Student: I want to understand which surface of the target this binder covers, and what makes a design better there. The target is a UspA domain-containing protein from Actinomycetota. Its sequence, possibly one domain of the whole protein, is: MNERQSVSSISRPILIAYDGSDFAKAAVREAADLFRGIRKAVVVTVFEPFASIPFFGAAGLPVEQKTAEELLHALRAGAERTAAEGCELARDGGLDAEPAVLEGTPVWEGIVNAAEEHDADLLVIGSRGLSGIKHVVLGSVAAAVAQHSRRSVLICHQR
The binder is a minibinder of 88 residues, and its starting sequence is: SEEEAIDLAIKFVKRMAKKYGWNLVKIEKIGKNGLYIILNDFEDAKKYEPEENEIKVYFSGKKSDQEQLQKFLRQLLGRPVEMISSDN

The predicted pose of the binder on its target:
């Protein structure tokens, strides 16, 4: 029995990394311009575990169990709001998009893992420190995603 | 809720200021979803008109502290955080 169901490449979503920045918003808009009517999208927001957030690490601010639970809930809810915002922006641009959140650290690894988890064949991410045309600084998350991803990466520049 | 997230942000900024020796000059809710924070010696904290539904932080201090606080607040609040920083 041969592989006759050739749906894999067409059914694969694109993955759009979204953190609510203007760079991420520009990336969502560009993805919508390029892929509306053609590809499904997952808009993913990665939030870091409570213990890995600065100020709460090994030498940081001690946090009681009750407060840690409240903080985790709020961080997840914040990521859900962020992903929903990005997804709404994508849908406004005509892109068939769904939101997702992932807990992970470092953030770039969470993004790469999300692409694997969703079997996305393209990662879309905004650049940071690129003011239009010239490459002076590429944001550390975008650079690490480009360096470590086994999937194609589209880095979107803000105009 | 966003209101609960803002209350947590206020709680943790106050605790961070105490823990890390930041001088908390002002922390104030603005309308339903706005937050206005002034940390350390900010040369002129004139009454600027914080808008409703914006998160604005004036923070004079180490750049790493400014960046890390901005990141924490953005993740917690799920919204952009405007960080106005100073060398002093």

Tutor: The covered surface has two parts. One is a helix face running from Thr67 to Glu85, where Leu71, Ala74 and Leu75 offer nonpolar surface and Glu70, Arg81 and Glu85 offer charge. The other is a set of loops: Ile53 to Phe56, Ala59 to Glu64, and pieces around Asp19, Glu48 and Leu130. The binder lays its helices 1 and 2 across both. Every structure and every binding effect we discuss is computed by a model, not measured, so whether any of these designs really binds is unknown. Each step changes the incumbent, the best design so far.

Student: The first step makes two mutations together, Y20T in helix 1 and F72I in helix 2. How does the pair do?

Tutor: It is predicted to destabilize the complex by a wide margin, so the starting design stays the incumbent. There, the binder's Tyr20 hydrogen-bonds to the backbone of the target's Phe55 and Leu61 and rests against Phe55, while Phe72 sits among Ile53, Phe56 and Leu71. The model settles on no reliable placement for the mutant, so its contacts can't be read. Thr is much smaller than Tyr, and lost reach may be part of the problem, but the pair doesn't show which mutation matters more.

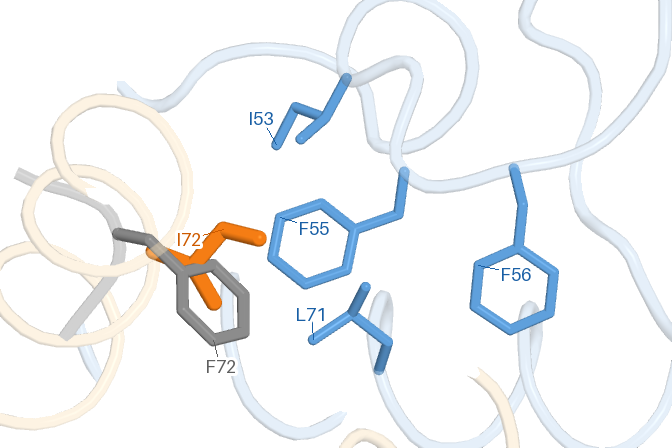
F72I, with the old side chain in gray, the new one in orange and the target's Ile53, Phe55, Phe56 and Leu71 in blue. The close-ups each come from a single predicted structure, whose polar contacts are dashed; a bond that most other predictions lack is treated as absent in the text.

Student: Next comes R74T alone, in helix 2. Does losing that charge matter?

Tutor: Hardly at all: the mutant is predicted to bind about as well as the incumbent, which is kept. In the incumbent, the binder's Arg74 only grazes the target's Asp19 and Gly20. Thr74 rests against Leu130 instead. Probably little is lost because the Arg had no firm partner to give up.

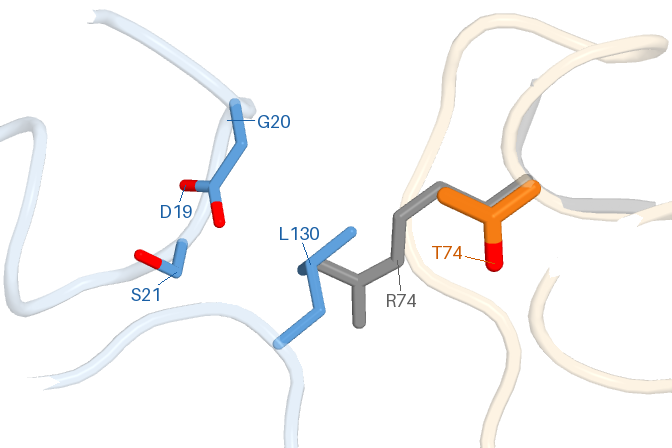
R74T, shown with the target's Asp19, Gly20, Ser21 and Leu130.

Student: The following step is R79L, in the loop after helix 2.

Tutor: This one is a better predicted binder, and it becomes the incumbent. The contacts don't explain why, since neither Arg79 nor Leu79 holds a steady contact with the target. What changes is elsewhere: the binder's Leu8 now also touches the target's Leu71, and Lys19 reaches Gly60. Whether those shifts cause the gain is open.

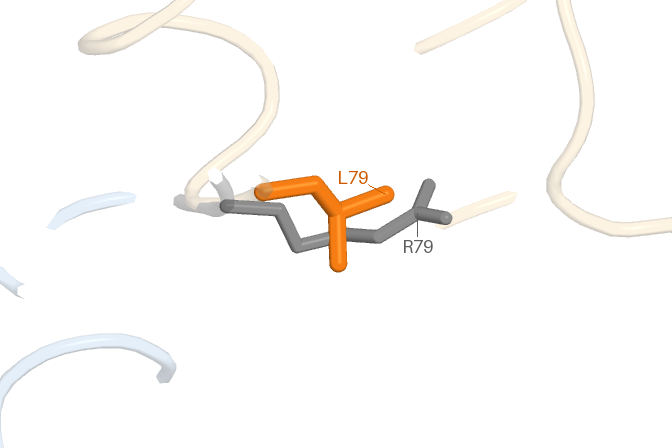
R79L, a position with no target residue close enough to be drawn.

Student: On that new incumbent, F12N in helix 1 is combined with F72Y in helix 2. What is the result?

Tutor: Affinity is expected to be greatly reduced, and the incumbent stands. Its Phe12 is buried against the target's Phe56, Leu61, Val63, Thr67 and Leu71, and its Phe72 against Ile53, Phe56 and Leu71. The mutant's placement is too uncertain to read. Asn is polar and would suit such a nonpolar patch poorly, which is a plausible reason, though F72Y shares the blame.

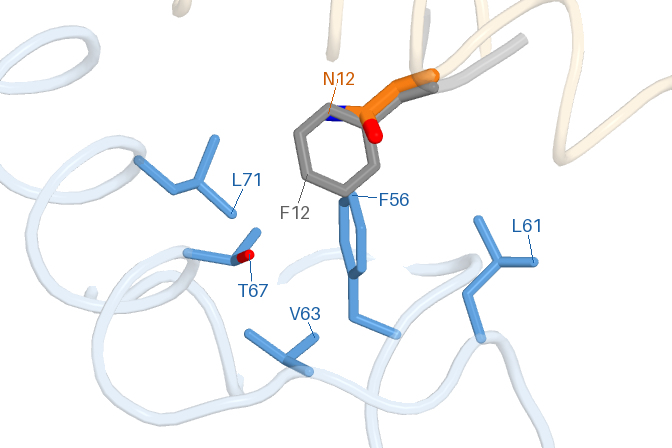
F12N, shown with the target's Phe56, Leu61, Val63, Thr67 and Leu71.

Student: Then helix 2 takes two mutations at once, F72I and L77M.

Tutor: The double mutant is a far poorer predicted binder, so nothing is carried forward. Phe72 has the nonpolar contacts already described, whereas Leu77 meets the target's Arg81 through its own backbone, not its side chain. Again no trustworthy placement emerges. Ile is smaller than Phe and may fill the space between Ile53, Phe56 and Leu71 less well, but L77M can't be cleared.

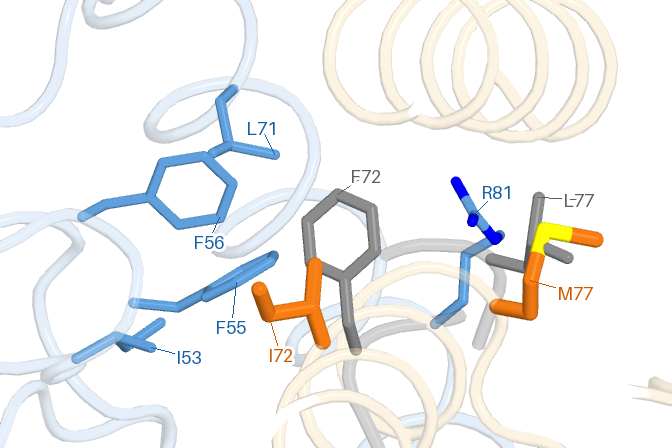
F72I and L77M, shown with the target's Ile53, Phe55, Phe56, Leu71 and Arg81.

Student: What about K71F, alone in helix 2?

Tutor: It is predicted to destabilize the complex, and the incumbent is kept. Lys71 forms a salt bridge with the target's Glu48. Phe71 lies against Leu130 instead, so one nonpolar contact replaces a charged one. An uncharged ring can't answer the negative charge of Glu48, which probably accounts for the loss.

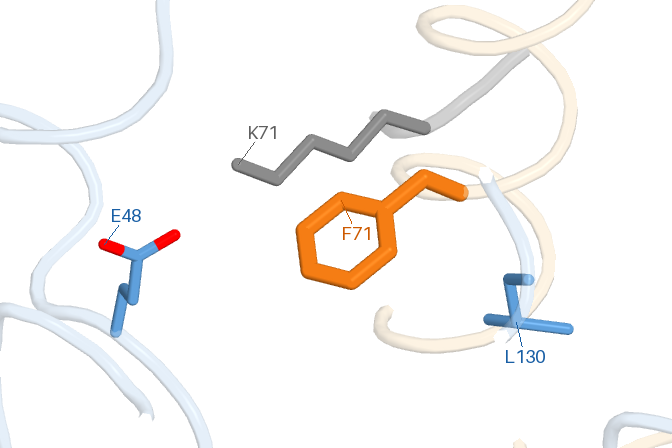
K71F, shown with the target's Glu48 and Leu130.

Student: L69Y is also a single mutation in helix 2. Could a ring do well there?

Tutor: Not according to the model, which expects a large drop in affinity; the incumbent remains. Leu69 nestles against the target's Phe55. With Tyr69 the complex has no dependable modelled arrangement. Tyr is bulkier than Leu and carries a polar hydroxyl, so it may simply not fit the space that Leu fills.

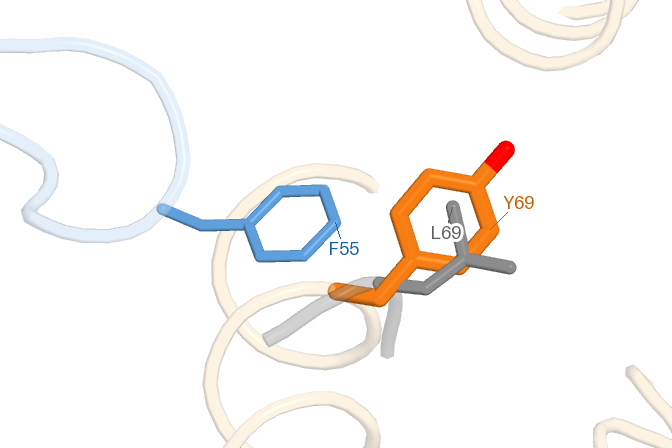
L69Y, shown with the target's Phe55.

Student: The next pair is L8R in helix 1 with Q68L in helix 2.

Tutor: Together they make a much poorer predicted binder, and both are dropped. Leu8 touches the target's Glu70 and Leu71, and Gln68 covers Pro54 and Phe55. The mutant's contacts are unresolved. Arg8 might have met Glu70's charge, but it would also set a charge beside nonpolar Leu71, a possible cost. How much Q68L contributes is unknown.

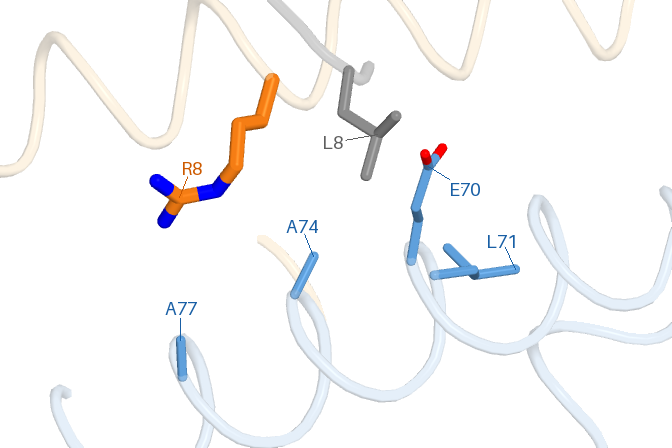
L8R, shown with the target's Glu70, Leu71, Ala74 and Ala77.

Student: E2Q, near the start of helix 1, is then tried with L69V in helix 2. Both look mild.

Tutor: Mild or not, the pair is predicted to destabilize the complex strongly, and the incumbent holds. Gln2 trades Glu2's contact with the target's Arg81 for a hydrogen bond to it, and Val69 still touches Phe55. The losses appear elsewhere: Leu8 lets go of Leu71, Phe12 of Leu61, and Lys19 of Gly60. Val is smaller than Leu and may support the interface less well, but E2Q also gives up a negative charge facing Arg81, so the cause stays shared.

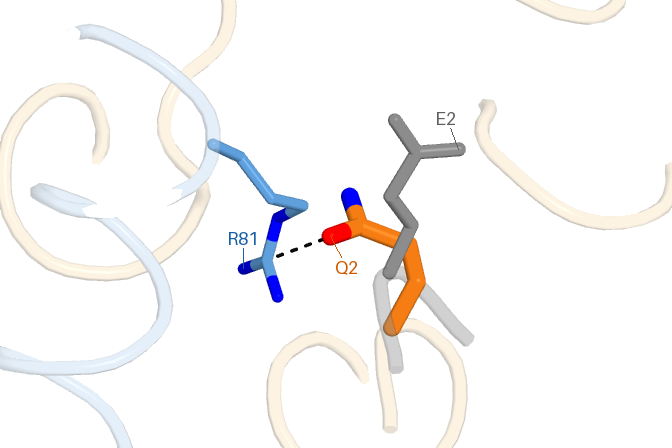
E2Q, shown with the target's Arg81.

Student: Now Q68L returns, this time with Q75I, both in helix 2.

Tutor: Affinity is again expected to fall sharply, and the incumbent is unchanged. Gln68 has its contacts with the target's Pro54 and Phe55, while Gln75 has only light touches with Glu48, Leu75, Gly78 and Ala79. No confident picture of the mutant exists. Both mutations swap a polar side chain for a nonpolar one, which may cost something at the edge of the site, but the contacts can't confirm it.

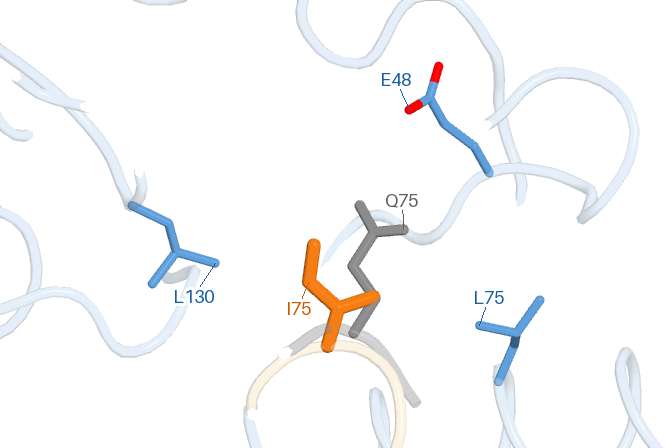
Q75I, shown with the target's Glu48, Leu75 and Leu130.

Student: Two changes to Ser come next: A5S in helix 1 and I30S in strand 1.

Tutor: The complex is predicted to be more stable with them, so both mutations join the incumbent. Ala5 merely brushes the target's Arg81, whereas Ser5 hydrogen-bonds to it. That fits simple chemistry, since Ser has a hydroxyl and Ala has nothing polar to offer. Position 30 has no steady contact with the target before or after, so any share it has in the gain is unexplained.

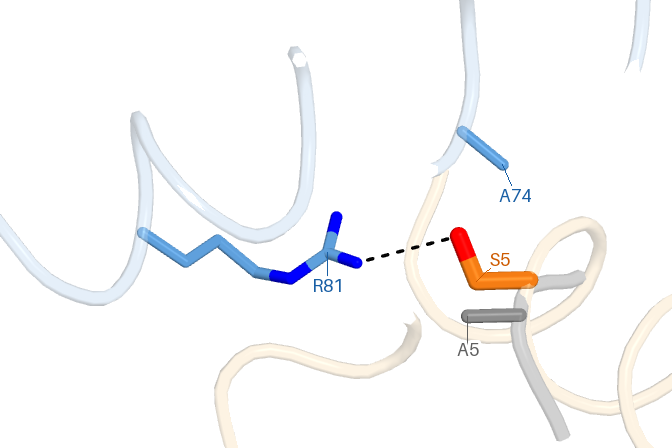
A5S, shown with the target's Ala74 and Arg81.

Student: With Ser5 and Ser30 in place, the next step pairs Y20N in helix 1 with R74K in helix 2.

Tutor: This is a far poorer predicted binder, and the incumbent survives. Its Tyr20 has the two backbone hydrogen bonds, to the target's Phe55 and Leu61, and Asn20 loses both, keeping only a faint touch on Phe55. By now Arg74 also has a salt bridge with Glu85 and a contact with Leu130; Lys74 keeps only the second. Phe12 drops Leu61 too, while Gln75 gains a hydrogen bond to the backbone of Glu48. The shorter Asn probably can't replace Tyr's reach, though R74K may add to the loss.

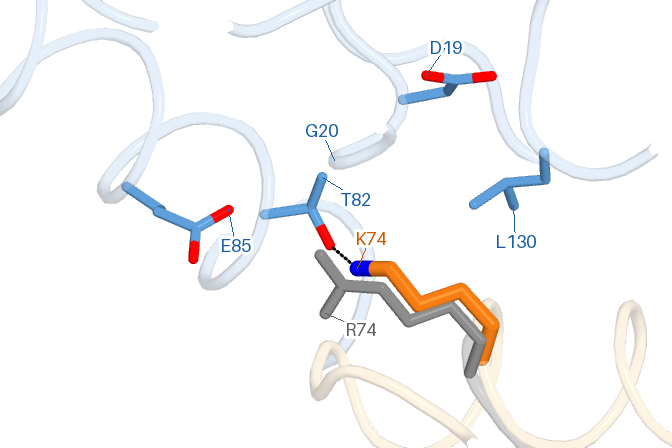
R74K, shown with the target's Asp19, Gly20, Thr82, Glu85 and Leu130.

Student: R74K then appears with F72Y instead, both in helix 2.

Tutor: Once more the complex is predicted to be much less stable, and the pair is rejected. Phe72 and Arg74 have the contacts we've covered, and neither replacement has a settled position. Tyr72 keeps the ring but adds a polar hydroxyl near the target's Ile53, Phe56 and Leu71, which may be unwelcome. R74K hasn't been tested alone, so its part is uncertain.

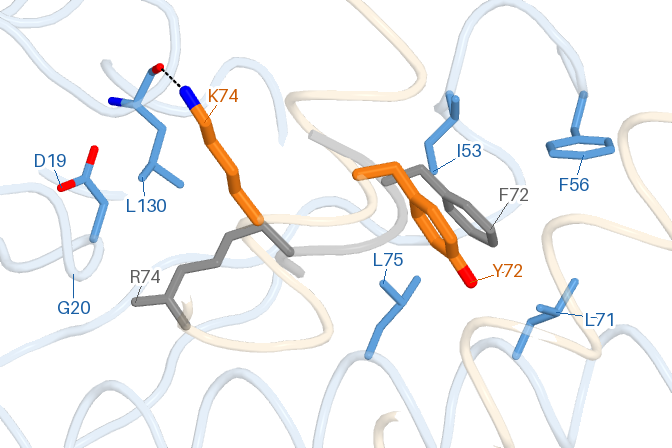
F72Y and R74K, shown with the target's Asp19, Gly20, Ile53, Phe56, Leu71, Leu75 and Leu130.

Student: The next step changes S1E, at the very start of the chain, and R15M in helix 1.

Tutor: The expected effect is a large loss of affinity, so the incumbent stays. Arg15 lies against the target's Leu61 and hydrogen-bonds to the backbone of Pro62. Met15 keeps the first contact and loses the second, as expected of a side chain with no hydrogen-bonding group to match Arg's. Ser1 had only a glancing touch on Arg81, which Glu1 lacks. The Arg15 loss looks more telling, but the two weren't separated.

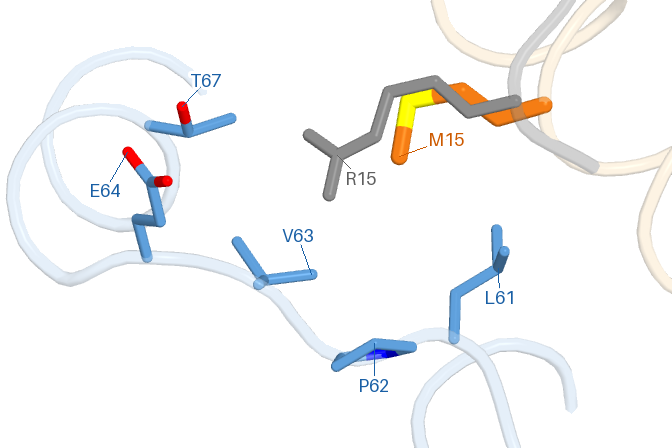
R15M, shown with the target's Leu61, Pro62, Val63, Glu64 and Thr67.

Student: F12M in helix 1 now comes with Q68E in helix 2. Position 12 is touched again.

Tutor: This time the mutant is a better predicted binder, and it becomes the incumbent. Met12 holds on to the target's Phe56, Thr67 and Leu71 but gives up Leu61; Glu68 keeps Gln68's contacts with Pro54 and Phe55. Nearby, Lys11 gains a hydrogen bond to Thr67 and Arg15 a salt bridge with Glu64, while Leu76 loses a backbone hydrogen bond to Arg81. Met is nonpolar like Phe, which may be why the patch accepts it. Neither mutation can claim the gain alone.

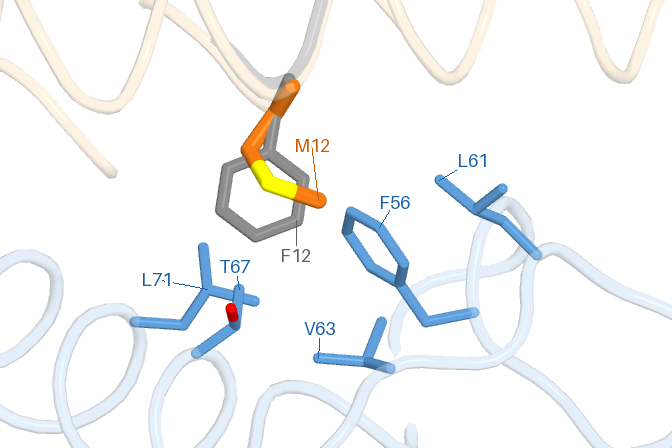
F12M, shown with the target's Phe56, Leu61, Val63, Thr67 and Leu71.

Student: And R15P in helix 1 with L77Y in helix 2?

Tutor: The pair is predicted to weaken the complex, and the incumbent is kept. Pro15 still touches the target's Leu61, but the hydrogen bond to Pro62 and the salt bridge with Glu64 are gone, since Pro's side chain has neither charge nor a polar group. Tyr77 keeps the backbone hydrogen bond to Arg81, and Leu76 gains one. The lost polar contacts at position 15 are a likely cause, though L77Y isn't excluded.

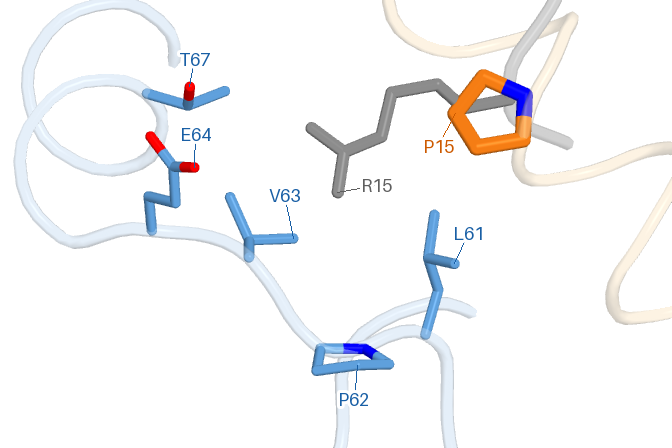
R15P, shown with the target's Leu61, Pro62, Val63, Glu64 and Thr67.

Student: So which design is best overall?

Tutor: The one carrying R79L, A5S, I30S, F12M and Q68E, which is predicted to bind far better than the starting design. Its sequence is: SEEESIDLAIKMVKRMAKKYGWNLVKIEKSGKNGLYIILNDFEDAKKYEPEENEIKVYFSGKKSDQEELQKFLRQLLGLPVEMISSDN

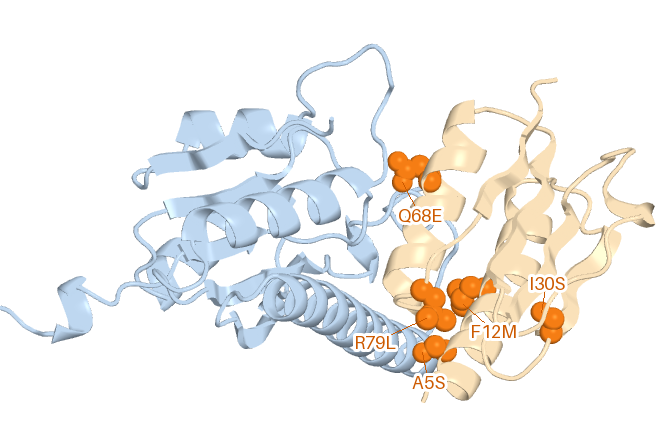
The whole final complex, with the target in pale blue, the binder in pale orange and the side chains that differ from the start as orange spheres.

Student: What, then, does this target want from a binder?

Tutor: Around the target's Phe55, Phe56 and Leu71, the predictions favor well-fitted nonpolar side chains. Leu69 is the clearest case, because Tyr there does badly on its own; Val also fails, but in a pair. Phe72 should probably stay, as Ile and Tyr both lose, though always in company. Position 12 seems to accept Phe or Met, with Asn a doubtful choice.

Around that core, the predictions favor polar groups that meet specific partners: Lys71 for Glu48, on the evidence of a single mutation, and, with less certainty, Tyr20 for the backbone of Phe55 and Leu61, Arg15 for Pro62 and Glu64, and Ser5 for Arg81. Position 68 does well as Glu, and Leu there appears only in losing pairs. Position 74 looked tolerant when Thr was tried, but that was before Arg74's salt bridge with Glu85 appeared. Leu79 helps for reasons the contacts don't show.

What to avoid, then, is trading a matched charge for a nonpolar group, putting polar groups into the nonpolar patch, or shrinking the side chains that fill it.